Redesigning a minibinder against a mycobacterial DUF3558 protein

The target is a DUF3558 domain-containing protein from Mycobacteriaceae.

Target sequence: MVRRFALTAVAALAAVPSLAFSPTSSAEPADPTFRPCDWVTVAEASDILGKPVSPTPSDDQVGSNDPQCFYAVTGDNTGLGISSELLLPGASAVDANTRLANAAAAPGAEAVNGLGLDAVCVYEPNVTPPSTTIVVLLDGGRVFRSTAAYEFCDTVERFARTAITRLPA

Starting binder: DKDEEFRRSFYRLKDRVEEYLDIYEAEGPEAASDLLKEIEKEFEALMGDPELAEDAVRQLAMLQHRVITERIV

Predicted structure:
């Protein structure tokens, strides 16, 4: 019976050094920088909001568990805009399923169909400024989240549907 | 100086936002509600300054945005 071990038997005799050979990641590792302002283009965000925007990223740092971009409305210093946020495992003690459940339990929560594994939109008219947040459960313990002041669920849903197609693997 | 005054106000407000988020997480929204009201007033006061540079307004908006998003946990 010829096994795969016939090929890996050479590895068993000398392969241990080859496996240790893998730590050549001592070469400058690929910078896994997220580009959260690339998931939705400025033109797309502007079209969704109906207003010109300028992106303000969080720092694109290696190892970030919560990369985000804020698309600020320009030309009117009201502080309006829409956010793009990817919450990775380890972003907080709250896991992705719990985040979705908390959003679903919030007053004004609405289920959103056909987006990620599951999604909920929460309109908060009684906060200042009145705002709306969508929470999208993704595979791998991730959540995509978007919030916009003075907006409604249709706006953040459009934003999330655009962004989801471009998130890093 | 206007830039220095803004910087002080911004970092004071940022510290208050961090305190609010800590209380909210540890004790819930009711316990944090008075601080939230103070924070909201301070955001309105700073953002209402017509002489703020556009970049300063964006920094305030991003900080305010944290307060909004962390309430849905």
């Amino acid at each position: 019976m010829v096994r795969r071990f016939a090929l890996t038997a050479v590895a068993a005799l000398a392969a241990v050094p080859s496996l240790a050979f893998s730590p050549t990641s001592s070469a400058e590792p690929a910078d896994p920088t997220f580009r959260p302002c690339d998931w939705v283009t400025v033109a797309e965000a502007s079209d969704i909001l109906g207003k010109p925007v300028s992106p303000t990223p969080s720092d694109d740092q290696v190892g970030s568990n919560d990369p985000q971009c804020f698309y600020a409305v320009t030309g009117d210093n009201t502080g309006l805009g829409i956010s793009s946020e990817l919450l990775l495992p380890g972003a907080s003690a709250v896991d992705a399923n719990t985040r979705l459940a908390n959003a679903a339990a919030a007053p004004g929560a609405e289920a959103v169909n056909g987006l990620g594994l599951d999604a909920v939109c929460v309109y908060e008219p009684n906060v200042t400024p009145p705002s709306t947040t969508i929470v999208v459960l993704l595979d791998g313990g991730r959540v995509f989240r978007s919030t916009a002041a003075y907006e409604f669920c249709d706006t953040v849903e459009r934003f999330a549907r655009t962004a989801i197609t471009r998130l890093p693997a | 100086d206007k830039d220095e005054e803004f910087r002080r106000s911004f970092y004071r407000l940022k510290d208050r936002v961090e305190e609010y988020l800590d209380i909210y997480e540890a004790e819930g929204p009711e316990a944090a509600s008075d601080l939230l009201k103070e924070i909201e007033k301070e955001f309105e006061a700073l953002m209402g300054d017509p002489e703020l540079a556009e970049d300063a307004v964006r920094q305030l908006a991003m900080l305010q945005h944290r307060v909004i998003t962390e309430r849905i946990v």

Nothing here was tested at the bench: the structures and all effects on binding are computed predictions.

The first trial is M62Q+R66K, both in the binder's third helix. M62 lies against the target's T56, S58 and F70, while R66 has no lasting partner. The predicted effect is neutral, so the starting binder remains the working design. Q62 still reaches T56 and F70 but lets go of S58, and small gains and losses elsewhere may cancel. Glutamine is about as long as methionine, which could be why it can stand in.

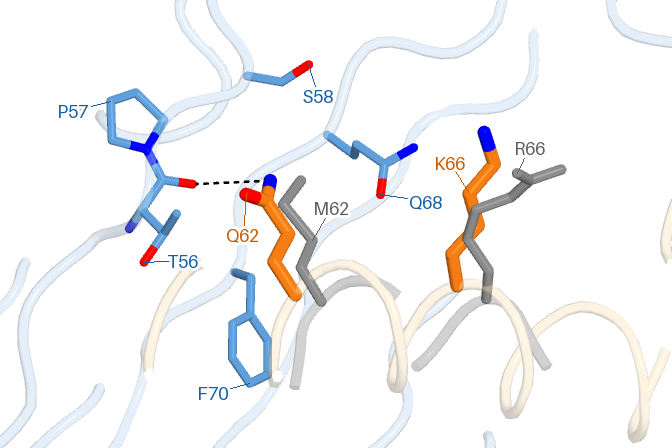
M62Q+R66K near the target's T56, S58 and F70, with old side chains in gray, new ones in orange and target residues in blue. Dashes in these pictures mark polar contacts in a single prediction; the text counts only contacts that most of the models share.

Next comes R66K alone, at that same unengaged position. Again the predicted effect is negligible. Lysine keeps the positive charge and finds no steady partner either.

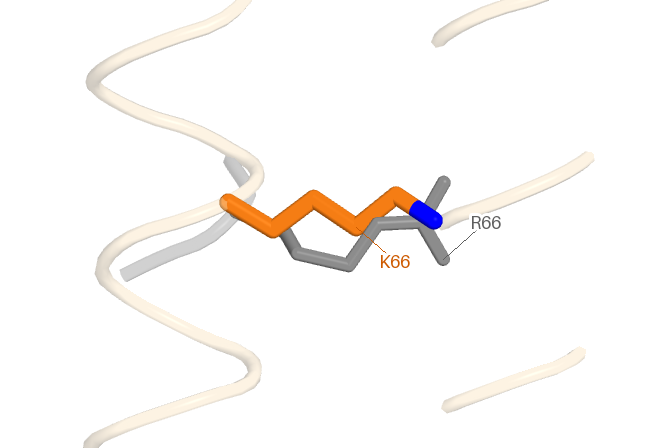
R66K, with no target residue near enough to draw.

T69S removes a methyl group from a third-helix residue that rests on the target's T147. The predicted effect is positive, and S69 enters the working design. Serine sits against the target's R145 and hydrogen-bonds to it through the binder's backbone. The smaller side chain may let the helix settle closer to that strand.

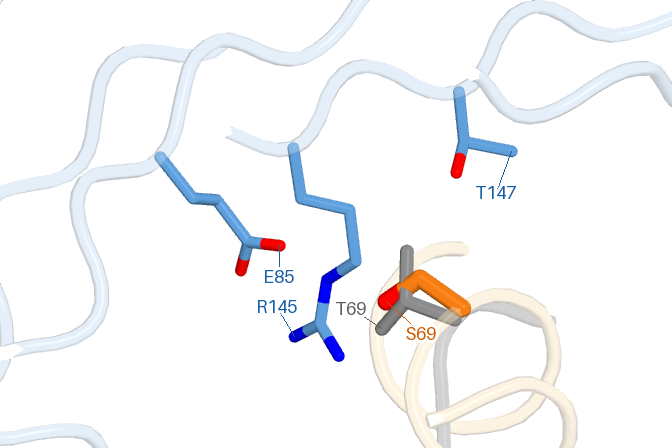
T69S with the target's E85, R145 and T147.

A61L+S69H enlarges two small residues on that helix. A61 touches the target's F70 and G79, and S69 has its bond to R145. This time the predicted effect is strongly negative. The binder can no longer be placed reliably, so there are no new contacts to read. Crowding is a plausible cause, though either change could be responsible.

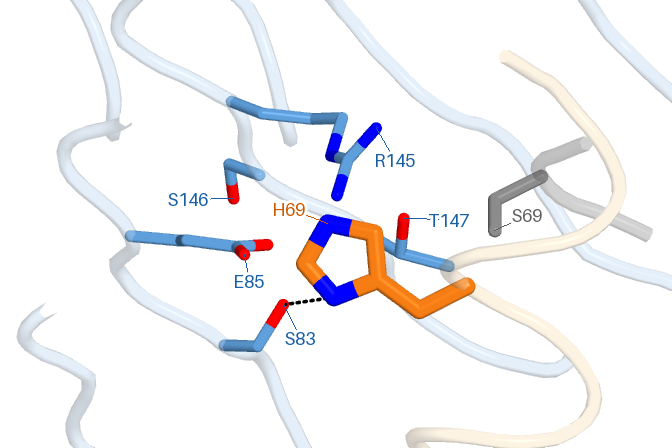
S69H with the target's S83, E85, R145 and T147.

In E25N+I68P, the first-helix E25 only grazes the target's A93 and V94, while the third-helix I68 leans on the target's P129. The pair has a large negative predicted effect and leaves the binding position uncertain. Proline is the likelier culprit, since it lacks the backbone NH a helix needs, but it is not tried alone.

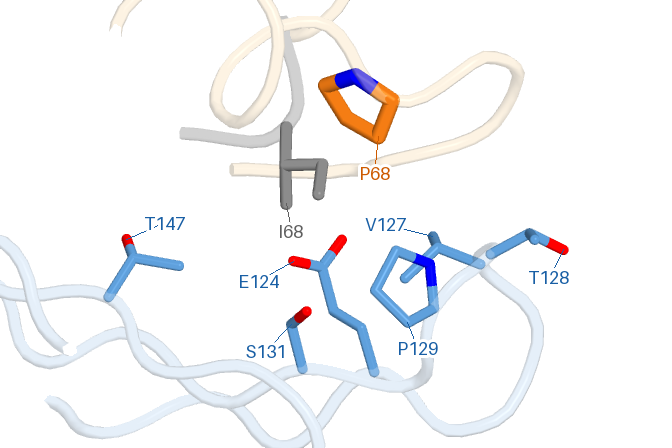
I68P with the target's P129, S131 and T147.

R58Y replaces a third-helix arginine that hydrogen-bonds to the target's T56 and touches its A72. The predicted effect is negative. Tyrosine lies across the target's S54, T56 and A72 without that bond, and the binder's E70 ends up near the target's like-charged D66. The ring may be a poor trade for the polar contact.

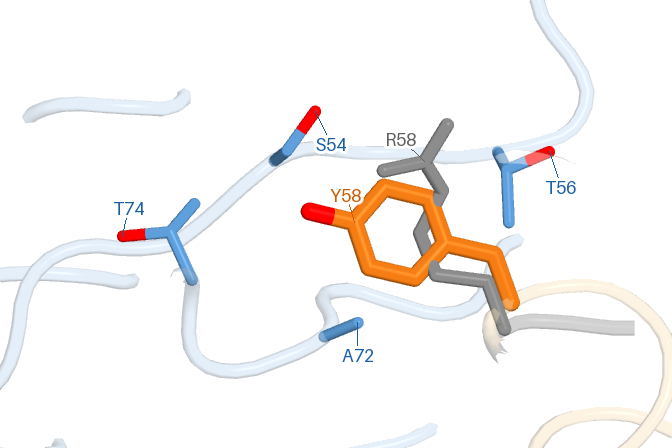
R58Y with the target's S54, T56 and A72.

Y11I+R58L changes the same arginine along with a first-helix tyrosine that has no regular target contact. The predicted effect is about nil, and neither is kept. I11 stays out of the interface, L58 meets the target's T56 and F70, and the binder's R71 forms a salt bridge with the target's E124. Arginine's hydrogen bond appears replaceable, perhaps when other contacts make up for it.

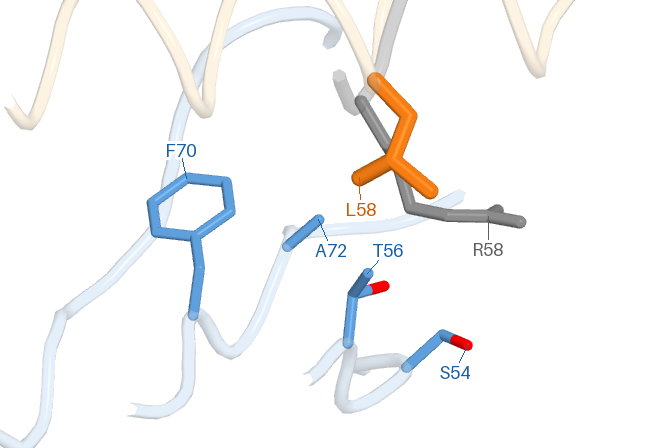
R58L with the target's T56, F70 and A72.

E25Q+V57L takes the charge off E25, at the fringe of the target's A93 and V94, and lengthens the third-helix V57, which touches the target's N77. Here too the predicted effect is neutral. Q25 brushes the target's S92 and A93, and L57 shifts to its T78, so both seem to swap one peripheral contact for another.

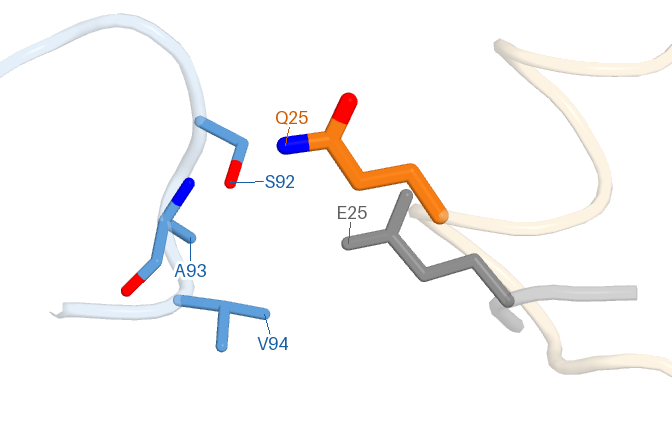
E25Q with the target's S92, A93 and V94.

A61Q+I68H puts polar residues where A61 meets the target's F70 and G79 and I68 meets its P129. The predicted effect comes out negative, with no dependable placement of the binder. Glutamine may be too large for the first site, or histidine too polar for the second.

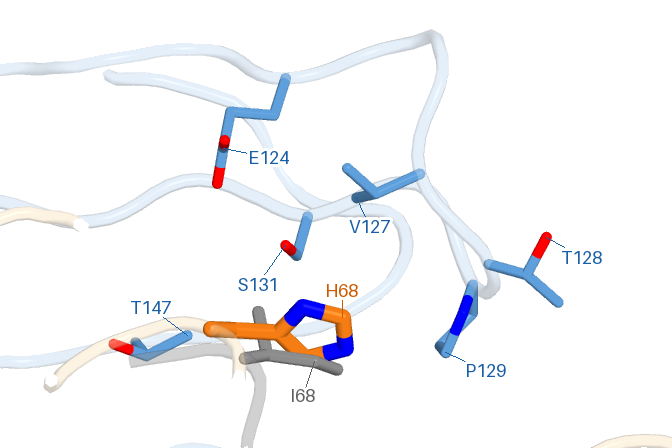
I68H with the target's V127, P129, S131 and T147.

R58M revisits the arginine that contacts the target's T56 and A72. Its predicted effect is negative. Methionine holds on to A72 alone, and farther along the helix, H65 and S69 lose their packing against the target's A148 and R145. It seems to give up the hydrogen bond with nothing in return.

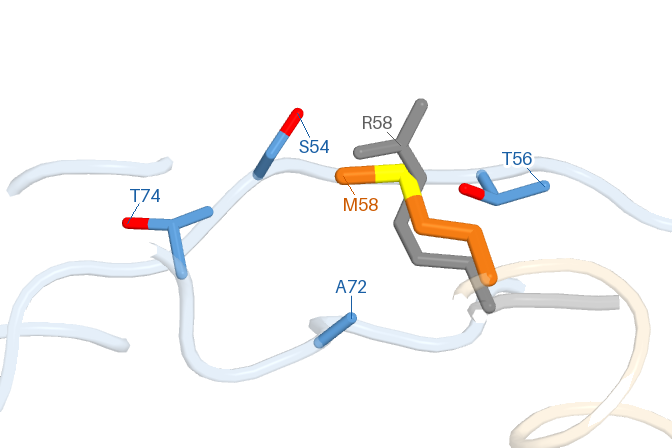
R58M with the target's T56, A72 and T74.

H65W changes a residue in the middle of the third helix that touches the target's F70, T147 and A148 and hydrogen-bonds to the backbone of T147. The predicted effect is negative, and the binder's position becomes unclear. Tryptophan's double ring probably overfills a space that suits histidine.

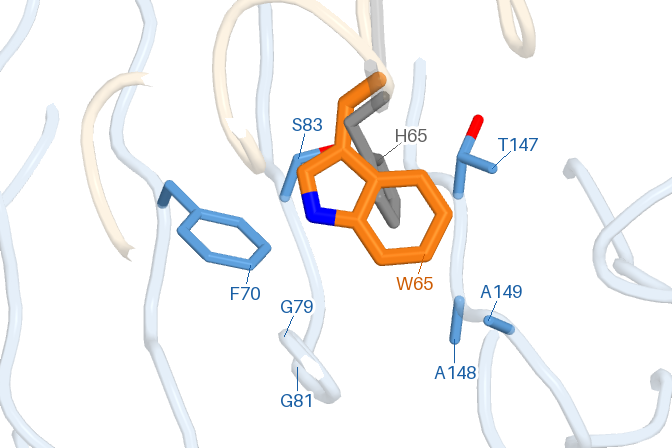
H65W with the target's F70, T147, A148 and A149.

V73G strips the side chain from the binder's C-terminal residue. Valine rests on the target's V135 and R145, and its backbone hydrogen-bonds to the target's R99. The predicted effect is strongly positive, and G73 joins S69 in the working design. The bond to R99 survives, while the binder's I68 picks up the target's S131 and T147, and R71 pairs with the target's E124. A small, flexible terminus may let the preceding helical turn seat better, outweighing the lost packing.

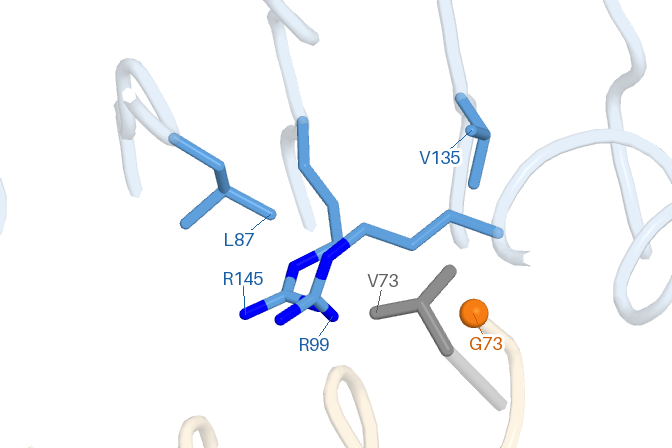
V73G with the target's R99, V135 and R145.

M47D+G73L combines a change in the second helix, where M47 skims the target's N77, with one at the glycine bonded to the target's R99. The result is a strongly negative predicted effect. D47 stays marginal, but L73 bonds to the backbone of the target's A103, displacing the bond from the binder's I72. The salt bridges from the binder's E70 and R71 to the target's R99 and E124 disappear. This fits a terminus with little room, although aspartate, a poor helix former, may share the blame.

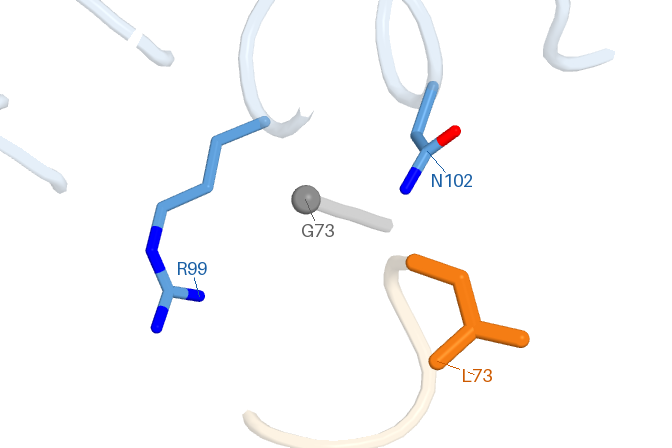
G73L with the target's R99 and N102.

E18Q+L52N alters two residues that hardly reach the target: E18 in the first helix, near the target's G63, and L52 in a loop, near its N77. The predicted effect is essentially unchanged binding. Neither replacement makes a steady contact, which suggests that the originals contribute little.

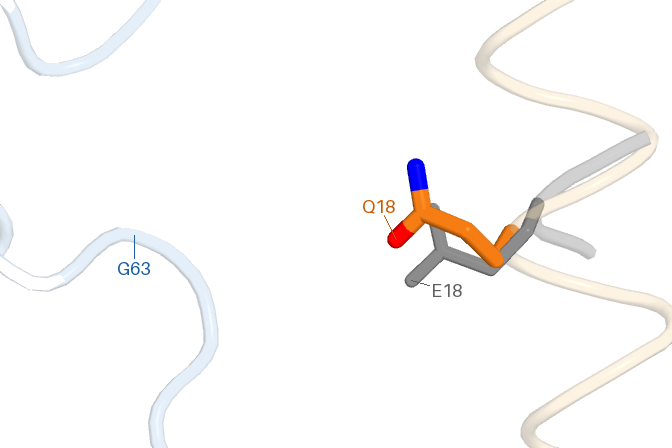
E18Q with the target's G63.

E44A+L52K changes that loop leucine along with the second-helix E44, which just brushes the target's T128. For this pair the predicted effect is negative. Neither new residue engages the target, and the binder's E70 drifts near the target's D66. That repulsion may matter, but the contacts offer no firm explanation.

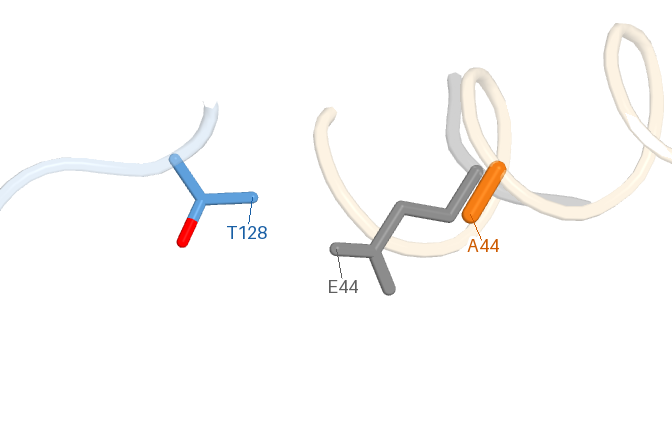
E44A with the target's T128.

H65W+I68T changes residues one helical turn apart. H65 lies on the target's F70 and T147, and I68 on its P129, S131 and T147. The predicted effect is heavily negative. W65 spreads onto the target's L80, G81, S83 and A149 as well, while T68 retains only T147. More contact need not mean a better fit: the large ring may prop the helix up while threonine abandons P129.

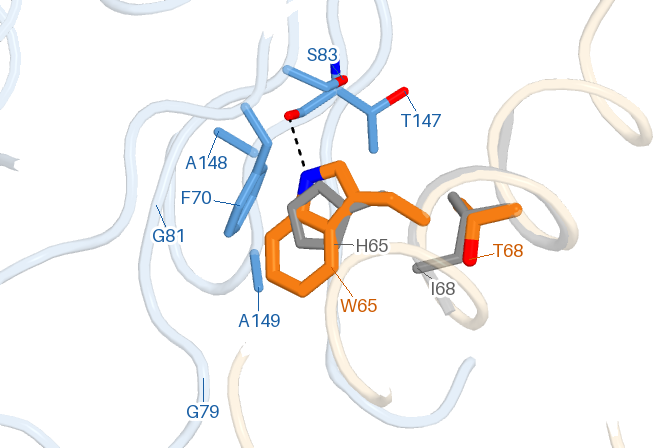
H65W+I68T with the target's F70, G81, S83, T147 and A149.

R58V+I72V places valine toward both ends of the third helix. R58 contacts the target's T56 and A72. I72 sits among the target's A103, V122, E124 and T133, with a backbone bond to A103. The predicted effect is positive, and both valines go into the working design. V58 covers T56, A72 and the target's F70, while V72 keeps its predecessor's contacts except E124. Compact, branched side chains may suit both spots, in line with leucine being tolerated at 58, but the credit cannot be divided.

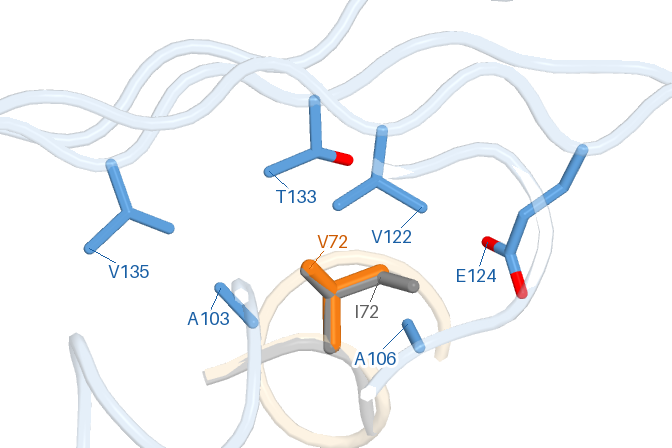
I72V with the target's A103, V122, E124 and T133.

L36F+I68L changes a second-helix leucine with no steady target contact and the isoleucine on the target's P129, S131 and T147. Together they have a positive predicted effect, and both are kept. F36 reaches the target's V127, L68 narrows its contact to P129, and the binder's E44 now rests on the target's T128. The gain may come from a better hold on this loop or from leucine's greater liking for helices; neither change is tested alone.

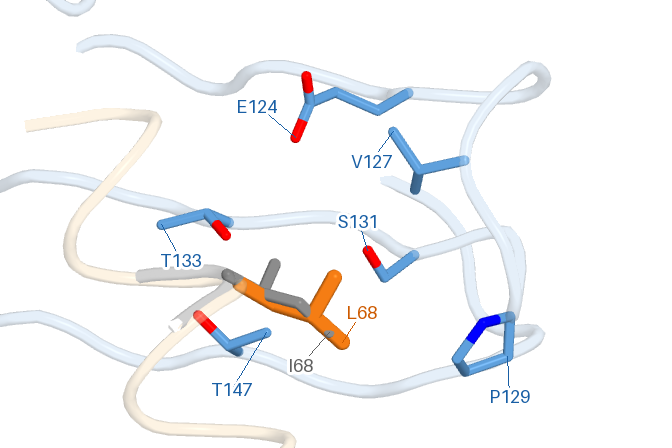
I68L with the target's V127, P129, S131 and T147.

The best design overall is L36F+R58V+I68L+T69S+I72V+V73G. Its predicted binding is far better than that of the start, and its interface is modelled with confidence.

Final binder: DKDEEFRRSFYRLKDRVEEYLDIYEAEGPEAASDLFKEIEKEFEALMGDPELAEDAVVQLAMLQHRVLSERVG

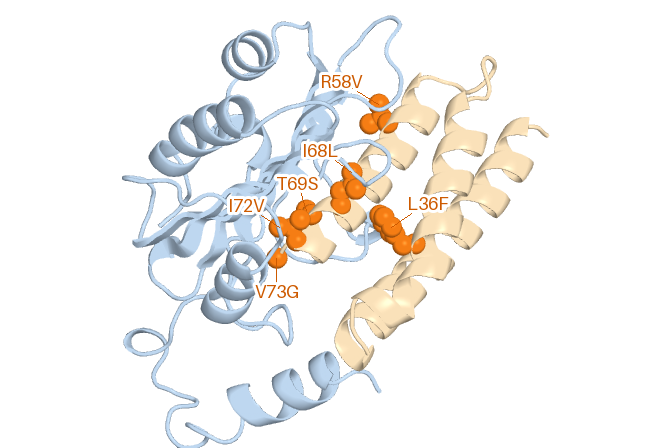
The whole final complex, with the target in pale blue, the binder in pale orange and changed side chains as orange spheres.

For this target, the predictions favor a binder whose third helix lies close against the target's strands. Around the target's T56, F70 and A72, that means a branched hydrophobic residue at binder position 58, alanine at 61, and methionine or glutamine at 62. Histidine at 65 fits between the target's F70 and T147. The target's loop from V127 to P129 takes hydrophobic residues at binder positions 36 and 68, with E40 bonding to the backbone of the target's T128.

At the binder's C-terminal end, the predictions favor small side chains and complementary charges. Serine at 69 hydrogen-bonds to the target's E85 and R145, glutamate at 70 pairs with its R99 and R145, and arginine at 71 with its E124. Valine at 72 and glycine at 73 leave the backbone able to bond to the target's A103 and R99. The clearest things to avoid are tryptophan at 65 and tyrosine or methionine at 58. On the weaker evidence of paired changes, the predictions also argue against bulk at 61, 69 and 73, and against proline or polar residues at 68.